# A nanobody against a halobacterial output domain-containing protein

The starting design is a nanobody that lays its CDR loops along a helix of the target, a halobacterial output domain-containing protein from Actinomycetes, while its framework meets the neighboring strands.

Target sequence: MDGYEDRAHLEWWANRSTCLARIPVRLRQAAVPDDRAWDAVVSAPLDSGAREDMQFLIEASPYFTLRFADDSVNEVEVERSGDGSRLRLSAVPET

Starting nanobody: QVQLVESGGGLVQPGGSLRLSCVASGFSFSSSSSKLVGWFRQAPGKEREGLSLILIGGGGLTSYSDSVKGRFTISRDNAKNTVYLQMNSLKPEDTAVYYCVAVVRESGKVRRYWGQGTQVTVSS

In silico complex, binder last:
């Protein structure tokens, strides 16, 4: 148990109708007490091509849909953190 | 500089087929850098709708909108720097201008490019 026990997917939507990537992740709440943020790891190891693709998608749009196991969603801003396979997710505020 | 040129549009009866082509220049499908290429459409008075996209340079991810899944197929030929949209079982609702799109990294920044479009009309 590494504290990343909640399963979810990050979905990258190129537009309202086209989801290009659906990435299985495991989540934990961010270590700083902020209930609008998660730390995530991609469930499967990424090779160098997949890492480059992930970085490209984040640069094209850092906004993903975080889909939880119960099918609820949050819009999140994604940043890569430290070691290349870890991500920081921050909920995007509703106006 | 990036350019996209669509072809293959036209008039077709319901139930018919068309194949669209988009020739890209200013970047290479064969390079290892990630790029996103695909198809949108816009009917008069409607917002531009994404149809299908392919991520080139990595894992080859492909996506379809629900409105075309099962009827349309995206493909590519890296040697010709060309992406295709095979459109089968066409319906009058598919009538639109079809645009090629590319998203590429250029000078450290990701940029989006559009073709000028090709008209598809599905009518009896």

Residues are numbered sequentially along each chain, not by an antibody scheme. All structures and outcomes are computed rather than measured, so each statement about binding is a prediction from a modeled interface.

On the target helix, F56 is surrounded by nanobody residues S34, L36, L55, V103 and V110. Target D53 accepts hydrogen bonds from S34 and the backbone of G59, and target E59 forms a salt bridge with R105. The nanobody's F40, G50, L53, L61, S63 and S65 cover the target's strands and turn from N15 to A21. Each design is compared with the reference, the best design so far.

## CDR1 and its neighbors along the helix

The first design is S34P/G59T. In CDR1, S34 rests against target F56, and both it and G59 in CDR2 hydrogen-bond to target D53. The pair is expected to help, and it becomes the reference. P34 gives up the hydrogen bond but lies against target E52 and F56. T59 keeps the backbone bond, adds another to D53 and reaches target A50, while nanobody L61 leaves target A21. A closer fit to the helix probably explains the gain, though neither mutation can be credited alone.

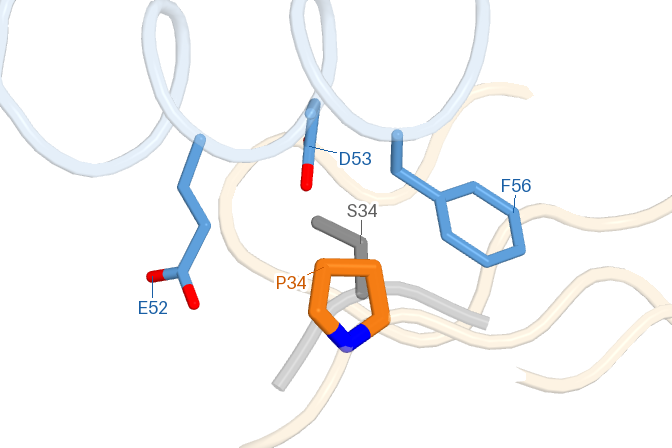
S34P is shown with the old side chain in gray, the new one in orange and target E52, D53 and F56 in blue. The close-ups each come from a single predicted structure, whose polar contacts are dashed; the text counts only contacts that most of the models share.

K35T/R105Y replaces a lysine that only grazes target F56 and an arginine that leans on F56 while pairing with target E59. This is expected to hurt badly. The model finds no reliable placement for the nanobody, so there are no new contacts to read. Losing the charge pair is a plausible cause.

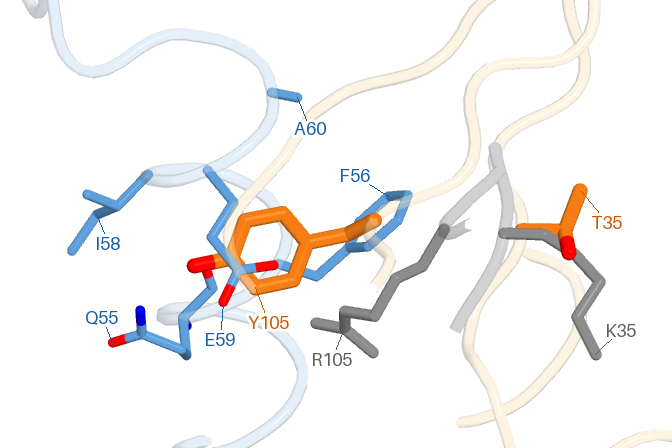
K35T/R105Y is overlaid on the reference pose near target F56, E59 and A60.

S32G removes a CDR1 side chain that has no stable contact with the target. Predicted binding is essentially unchanged, and the reference keeps S32. The glycine merely brushes target E52, as befits a peripheral position.

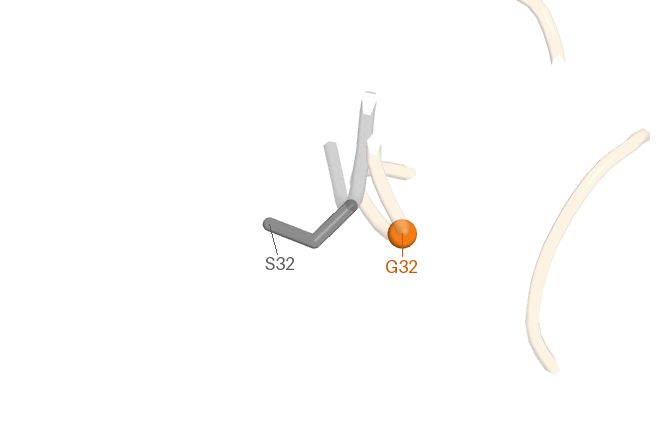
S32G is shown with no target residue near enough to draw.

In T59K/R105Y, the residues replaced are the threonine bonded to target D53 and the arginine paired with target E59. The combination is expected to hurt greatly. Neither new residue holds a steady contact, and nanobody P34 loses target E52. A lysine might seem suited to an acidic helix, but it forms no salt bridge here, and removing both polar anchors is the likely problem.

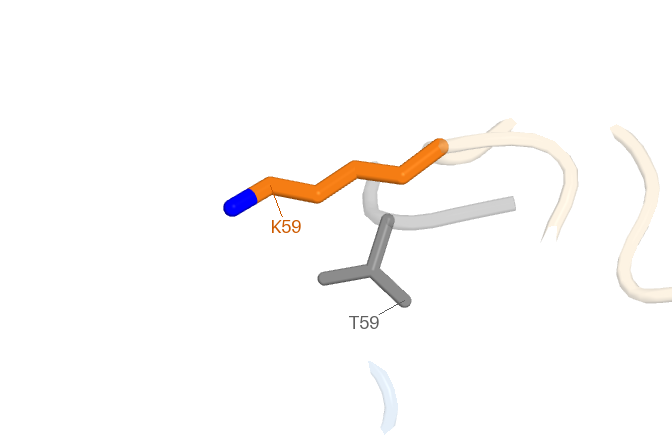
T59K is shown with the old binder overlaid on the new pose and no target residue within drawing range.

V103Y/V110N changes two CDR3 valines that touch target F56, with V110 also covering target E59 and A60. Together the mutations are expected to hurt severely. Y103 only skims target A14, and N110 retains just A60. Nanobody L36, T59 and L61 gain contacts, but these apparently cannot replace the valines' nonpolar cover over F56.

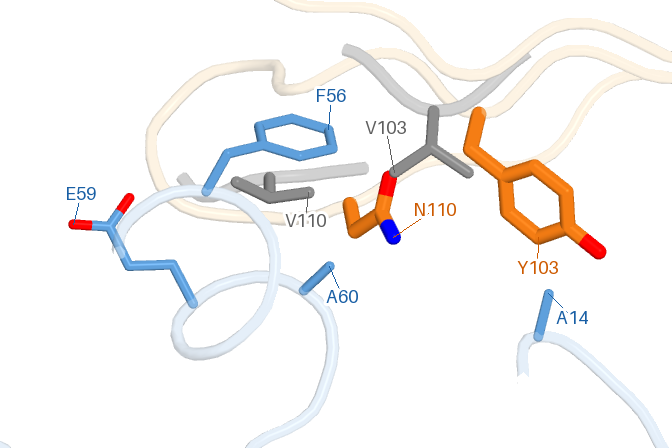
V103Y/V110N appears with target A14, F56, E59 and A60.

Next comes P34T/K35R, where the proline lies against target E52 and F56 and the lysine hardly reaches F56. It is expected to hurt by a wide margin. R35 gains a salt bridge to target D53 and contact with F56, but T34 disengages, and nanobody V103 and V110 both lose F56. The new charge pair seems a poor trade for that hydrophobic packing.

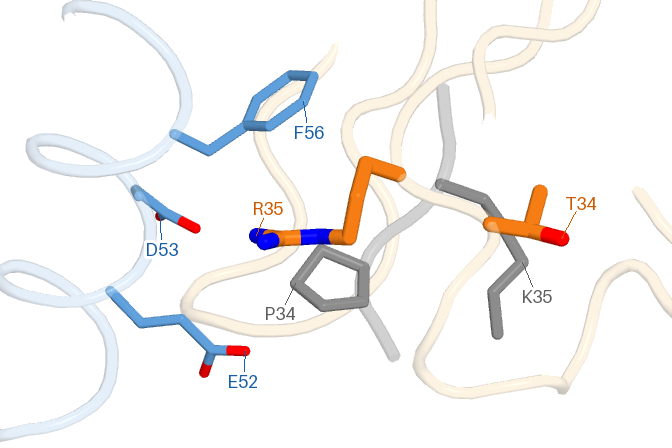
P34T/K35R is shown near target E52, D53 and F56, with the old binder overlaid on the new pose.

P34A/G58L alters the same proline along with a CDR2 glycine that lightly touches target G49 and D53. This design is expected to hurt considerably. A34 keeps target F56 but not E52, while L58 meets G49 and E52. The contacts do not explain so large a loss; the loops may depend on proline's rigidity or glycine's backbone freedom.

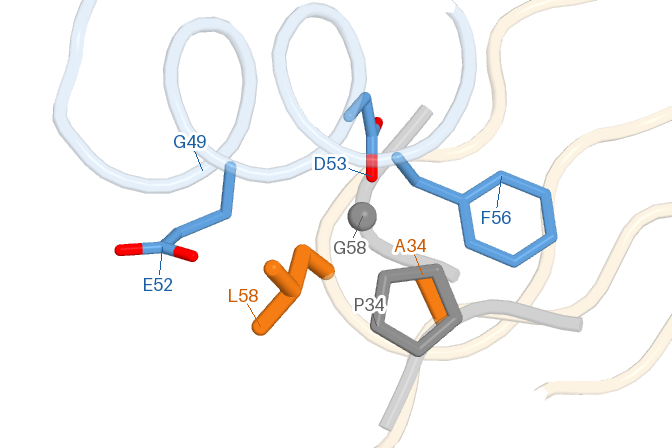
P34A/G58L appears beside target G49, E52, D53 and F56.

P34M alone puts a flexible, nonpolar side chain where proline meets target E52 and F56. The expected effect is neutral, so P34 stays. M34 touches both residues and target D53 too, but nanobody V103 and V110 lose F56. The gains and losses may cancel, and proline itself appears not to be essential.

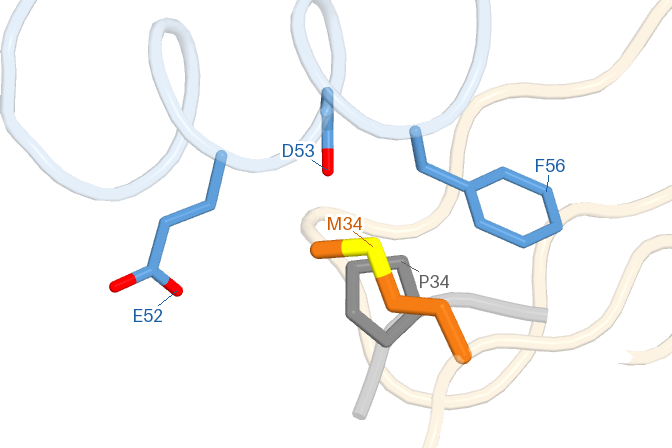
P34M is shown against target E52, D53 and F56.

## CDR2, the strands and the surroundings of target F56

L53W/G57H enlarges two CDR2 residues with only marginal contacts, L53 near target A14, N15, T18 and L20, and G57 near target D53. Little change is expected, and neither is kept. W53 lies against A14 and hydrogen-bonds to T18, while H57 meets target G49 and E52 and bonds to D53. Nanobody L36 gains target F56 as V103 loses it. The new hydrogen bonds may only repay the cost of taking polar groups out of water.

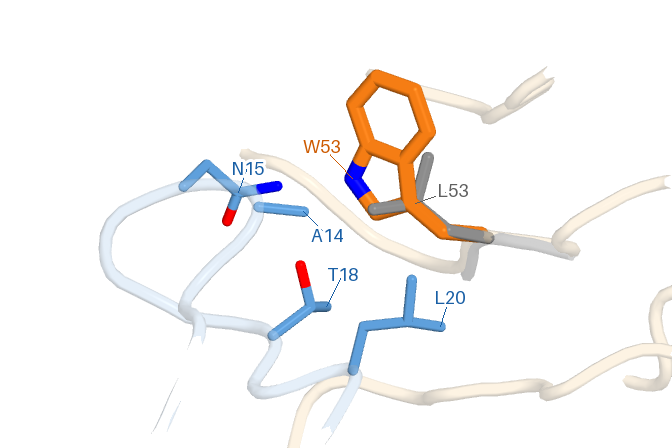
L53W is shown with target A14, N15, T18 and L20.

L55P/V110Y replaces a leucine that contacts target D53 and F56 and the valine spanning target F56, E59 and A60. The pair is expected to hurt sharply, and no dependable pose emerges. Proline removes a backbone NH and restricts the chain, so it could distort CDR2, but this design alone cannot separate the two mutations.

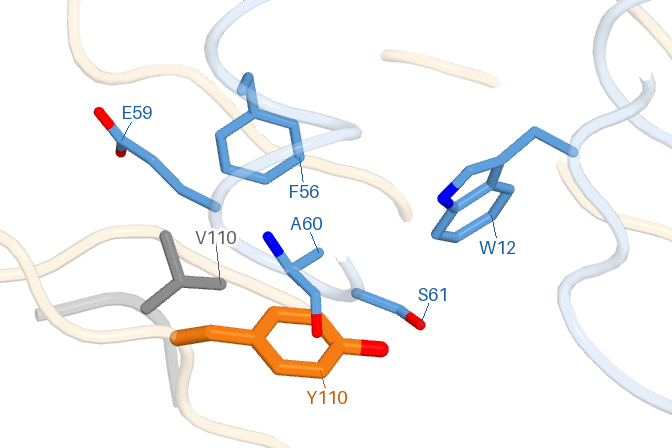
V110Y is overlaid on the reference pose near target W12, F56, E59 and A60.

V104M lengthens a CDR3 residue at the fringe of target F56. It is expected to make no real difference, and V104 remains. Methionine also only grazes F56, suggesting that this side chain has little access to the target.

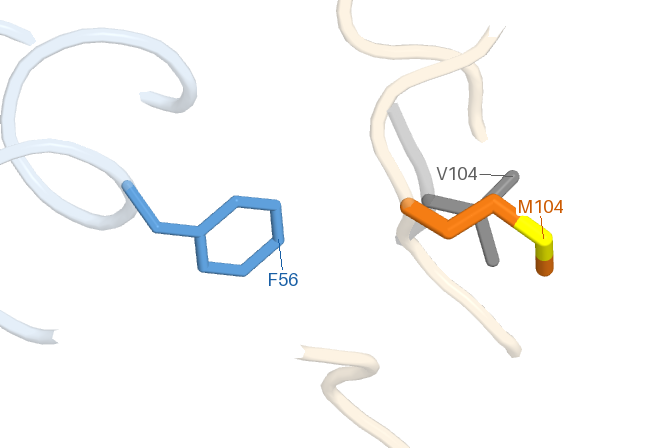
V104M appears next to target F56.

K35Y/V103F introduces aromatic rings where K35 brushes target F56 and V103 presses against it. These mutations are expected to hurt. Y35 is still marginal and F103 still touches F56, so the contacts offer no clear explanation. A rigid ring may fit poorly at position 103, which would agree with the V103Y design, though neither ring is tested alone.

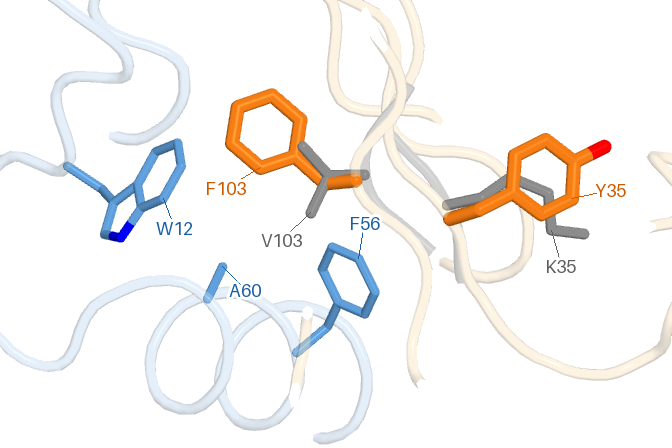
K35Y/V103F is shown with target W12, F56 and A60.

In S32N/L61I, the serine has no lasting target contact and the leucine rests on target L20. The change is expected to hurt. N32 stays out of contact, I61 keeps L20, and nanobody L53 now meets L20 as well. Nothing here accounts for the loss, although isoleucine's branching close to the backbone might suit the site less well.

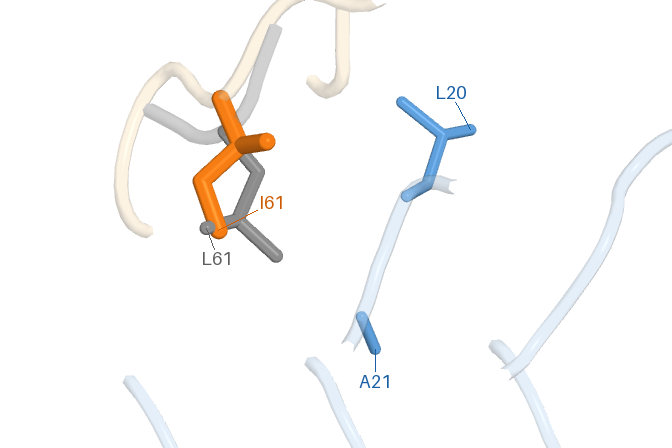
L61I is shown beside target L20 and A21.

P34R/L36D places charges where the proline touches target E52 and F56 and the leucine touches target W12 and L20. This is expected to hurt heavily. The nanobody shifts, leaving R34 without a steady partner and D36 just within reach of target A60, while V103 and V110 come off F56. A likely contributor is the cost of burying aspartate against a hydrophobic surface.

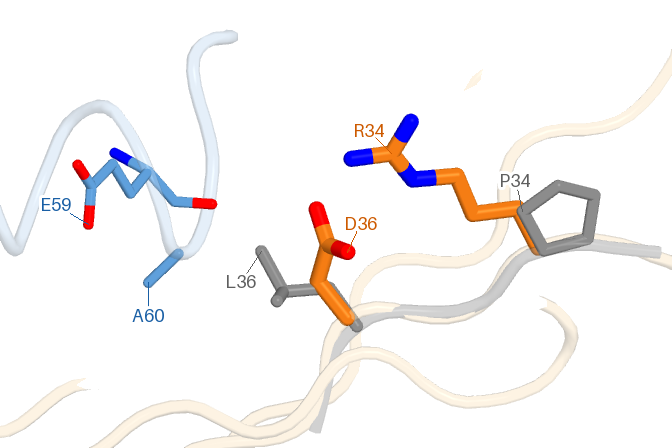
P34R/L36D appears near target E59 and A60, with the old binder overlaid on the new pose.

## CDR3 and CDR2 at opposite ends of the helix

V103L/V110L modestly enlarges the two valines on target F56, of which V110 also touches target E59 and A60. The pair is expected to help, and it joins S34P/G59T in the reference. The leucines keep the same partners, while nanobody L36 gains F56, T59 gains target G49 and L61 gains target D53. Longer nonpolar side chains probably fill the space around the helix better, though their separate shares are unknown.

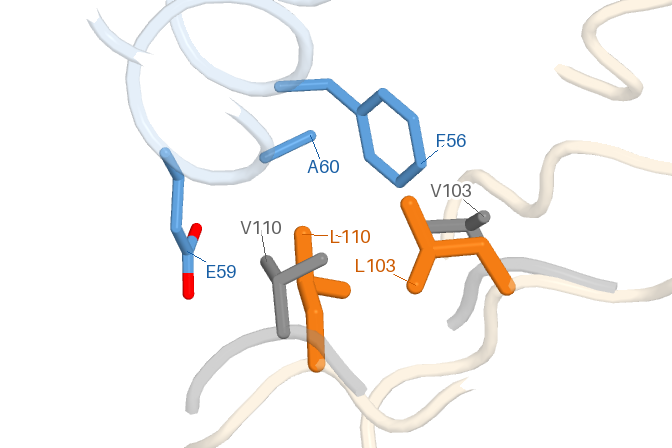
V103L/V110L is shown against target F56, E59 and A60.

G58V adds a branched side chain where glycine skims target G49, E52 and D53. The mutation is expected to hurt, so G58 stays. V58 contacts G49 and makes a backbone hydrogen bond to D53, but nanobody T59 loses G49 and L61 loses D53. Taken with the G58L design, this suggests that the loop accommodates bulk poorly here.

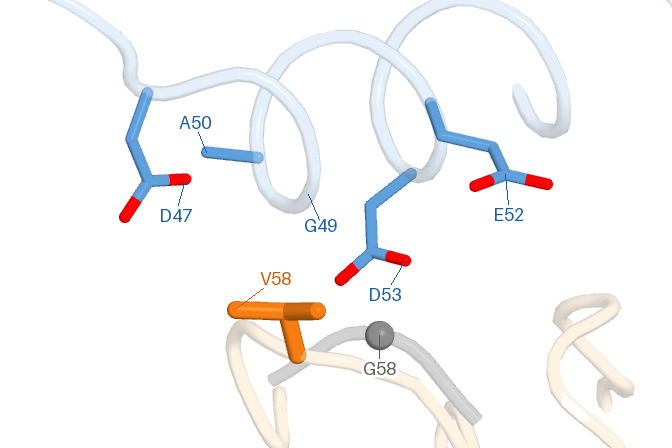
G58V is shown among target G49, A50, E52 and D53.

L110Y puts an aromatic ring in place of the leucine lying across target F56, E59 and A60. It is expected to help and is carried forward. Y110 keeps those partners; nanobody L61 gains target L57, while L55 loses target D53 and T59 loses target A50. The broad ring may cover this end of the helix more fully. In hindsight, L55P is the likelier culprit in L55P/V110Y, although that design also had valine at 103.

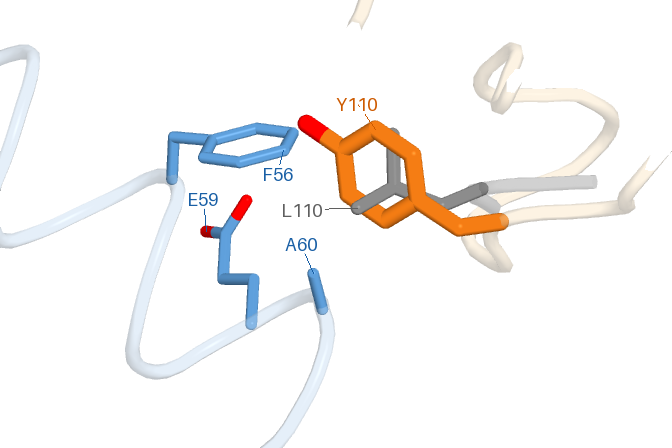
L110Y appears with target F56, E59 and A60.

## The interface as a whole

The best design overall is S34P/G59T/V103L/V110Y, which has a confidently modeled interface and is predicted to bind far better than the start.

Final nanobody: QVQLVESGGGLVQPGGSLRLSCVASGFSFSSSSPKLVGWFRQAPGKEREGLSLILIGGTGLTSYSDSVKGRFTISRDNAKNTVYLQMNSLKPEDTAVYYCVALVRESGKYRRYWGQGTQVTVSS

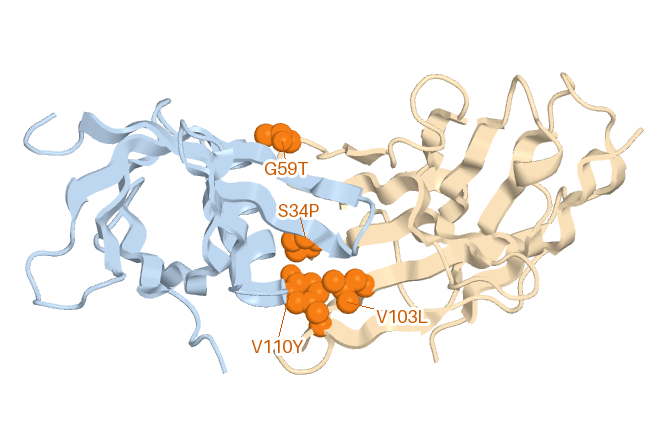
The final complex shows the target in pale blue, the nanobody in pale orange and the side chains that differ from the start as orange spheres.

The predictions favor a hydrophobic enclosure for target F56, built from nanobody L36, L55 and a large side chain at 110, where tyrosine does best among those tried. L36 also covers target W12 and L20. Proline at 34 and leucine at 103 arrive in favorable pairs, but neither is tested alone against the starting residue or ranks among the main final contacts.

Around that core, the favored binder answers the helix's acidic residues with well-placed polar groups: T59 hydrogen-bonds to target D53, the G58 backbone bonds to target E52, and R105 pairs with target E59. Nanobody L61 bridges target L20 and the helix. The unchanged framework holds the strands and turn, with F40 on target N15, E47 paired with target R16, G50 and S65 at target S17, and S63 bonded to the backbone of target C19.

The predictions disfavor bulk at nanobody position 58. Paired mutations also argue, less directly, against charge at 36, proline at 55, aromatic rings at 103, a small polar residue at 110, and giving up T59 or R105. Extra contacts alone do not ensure better predicted binding, especially when they come at the expense of packing around target F56.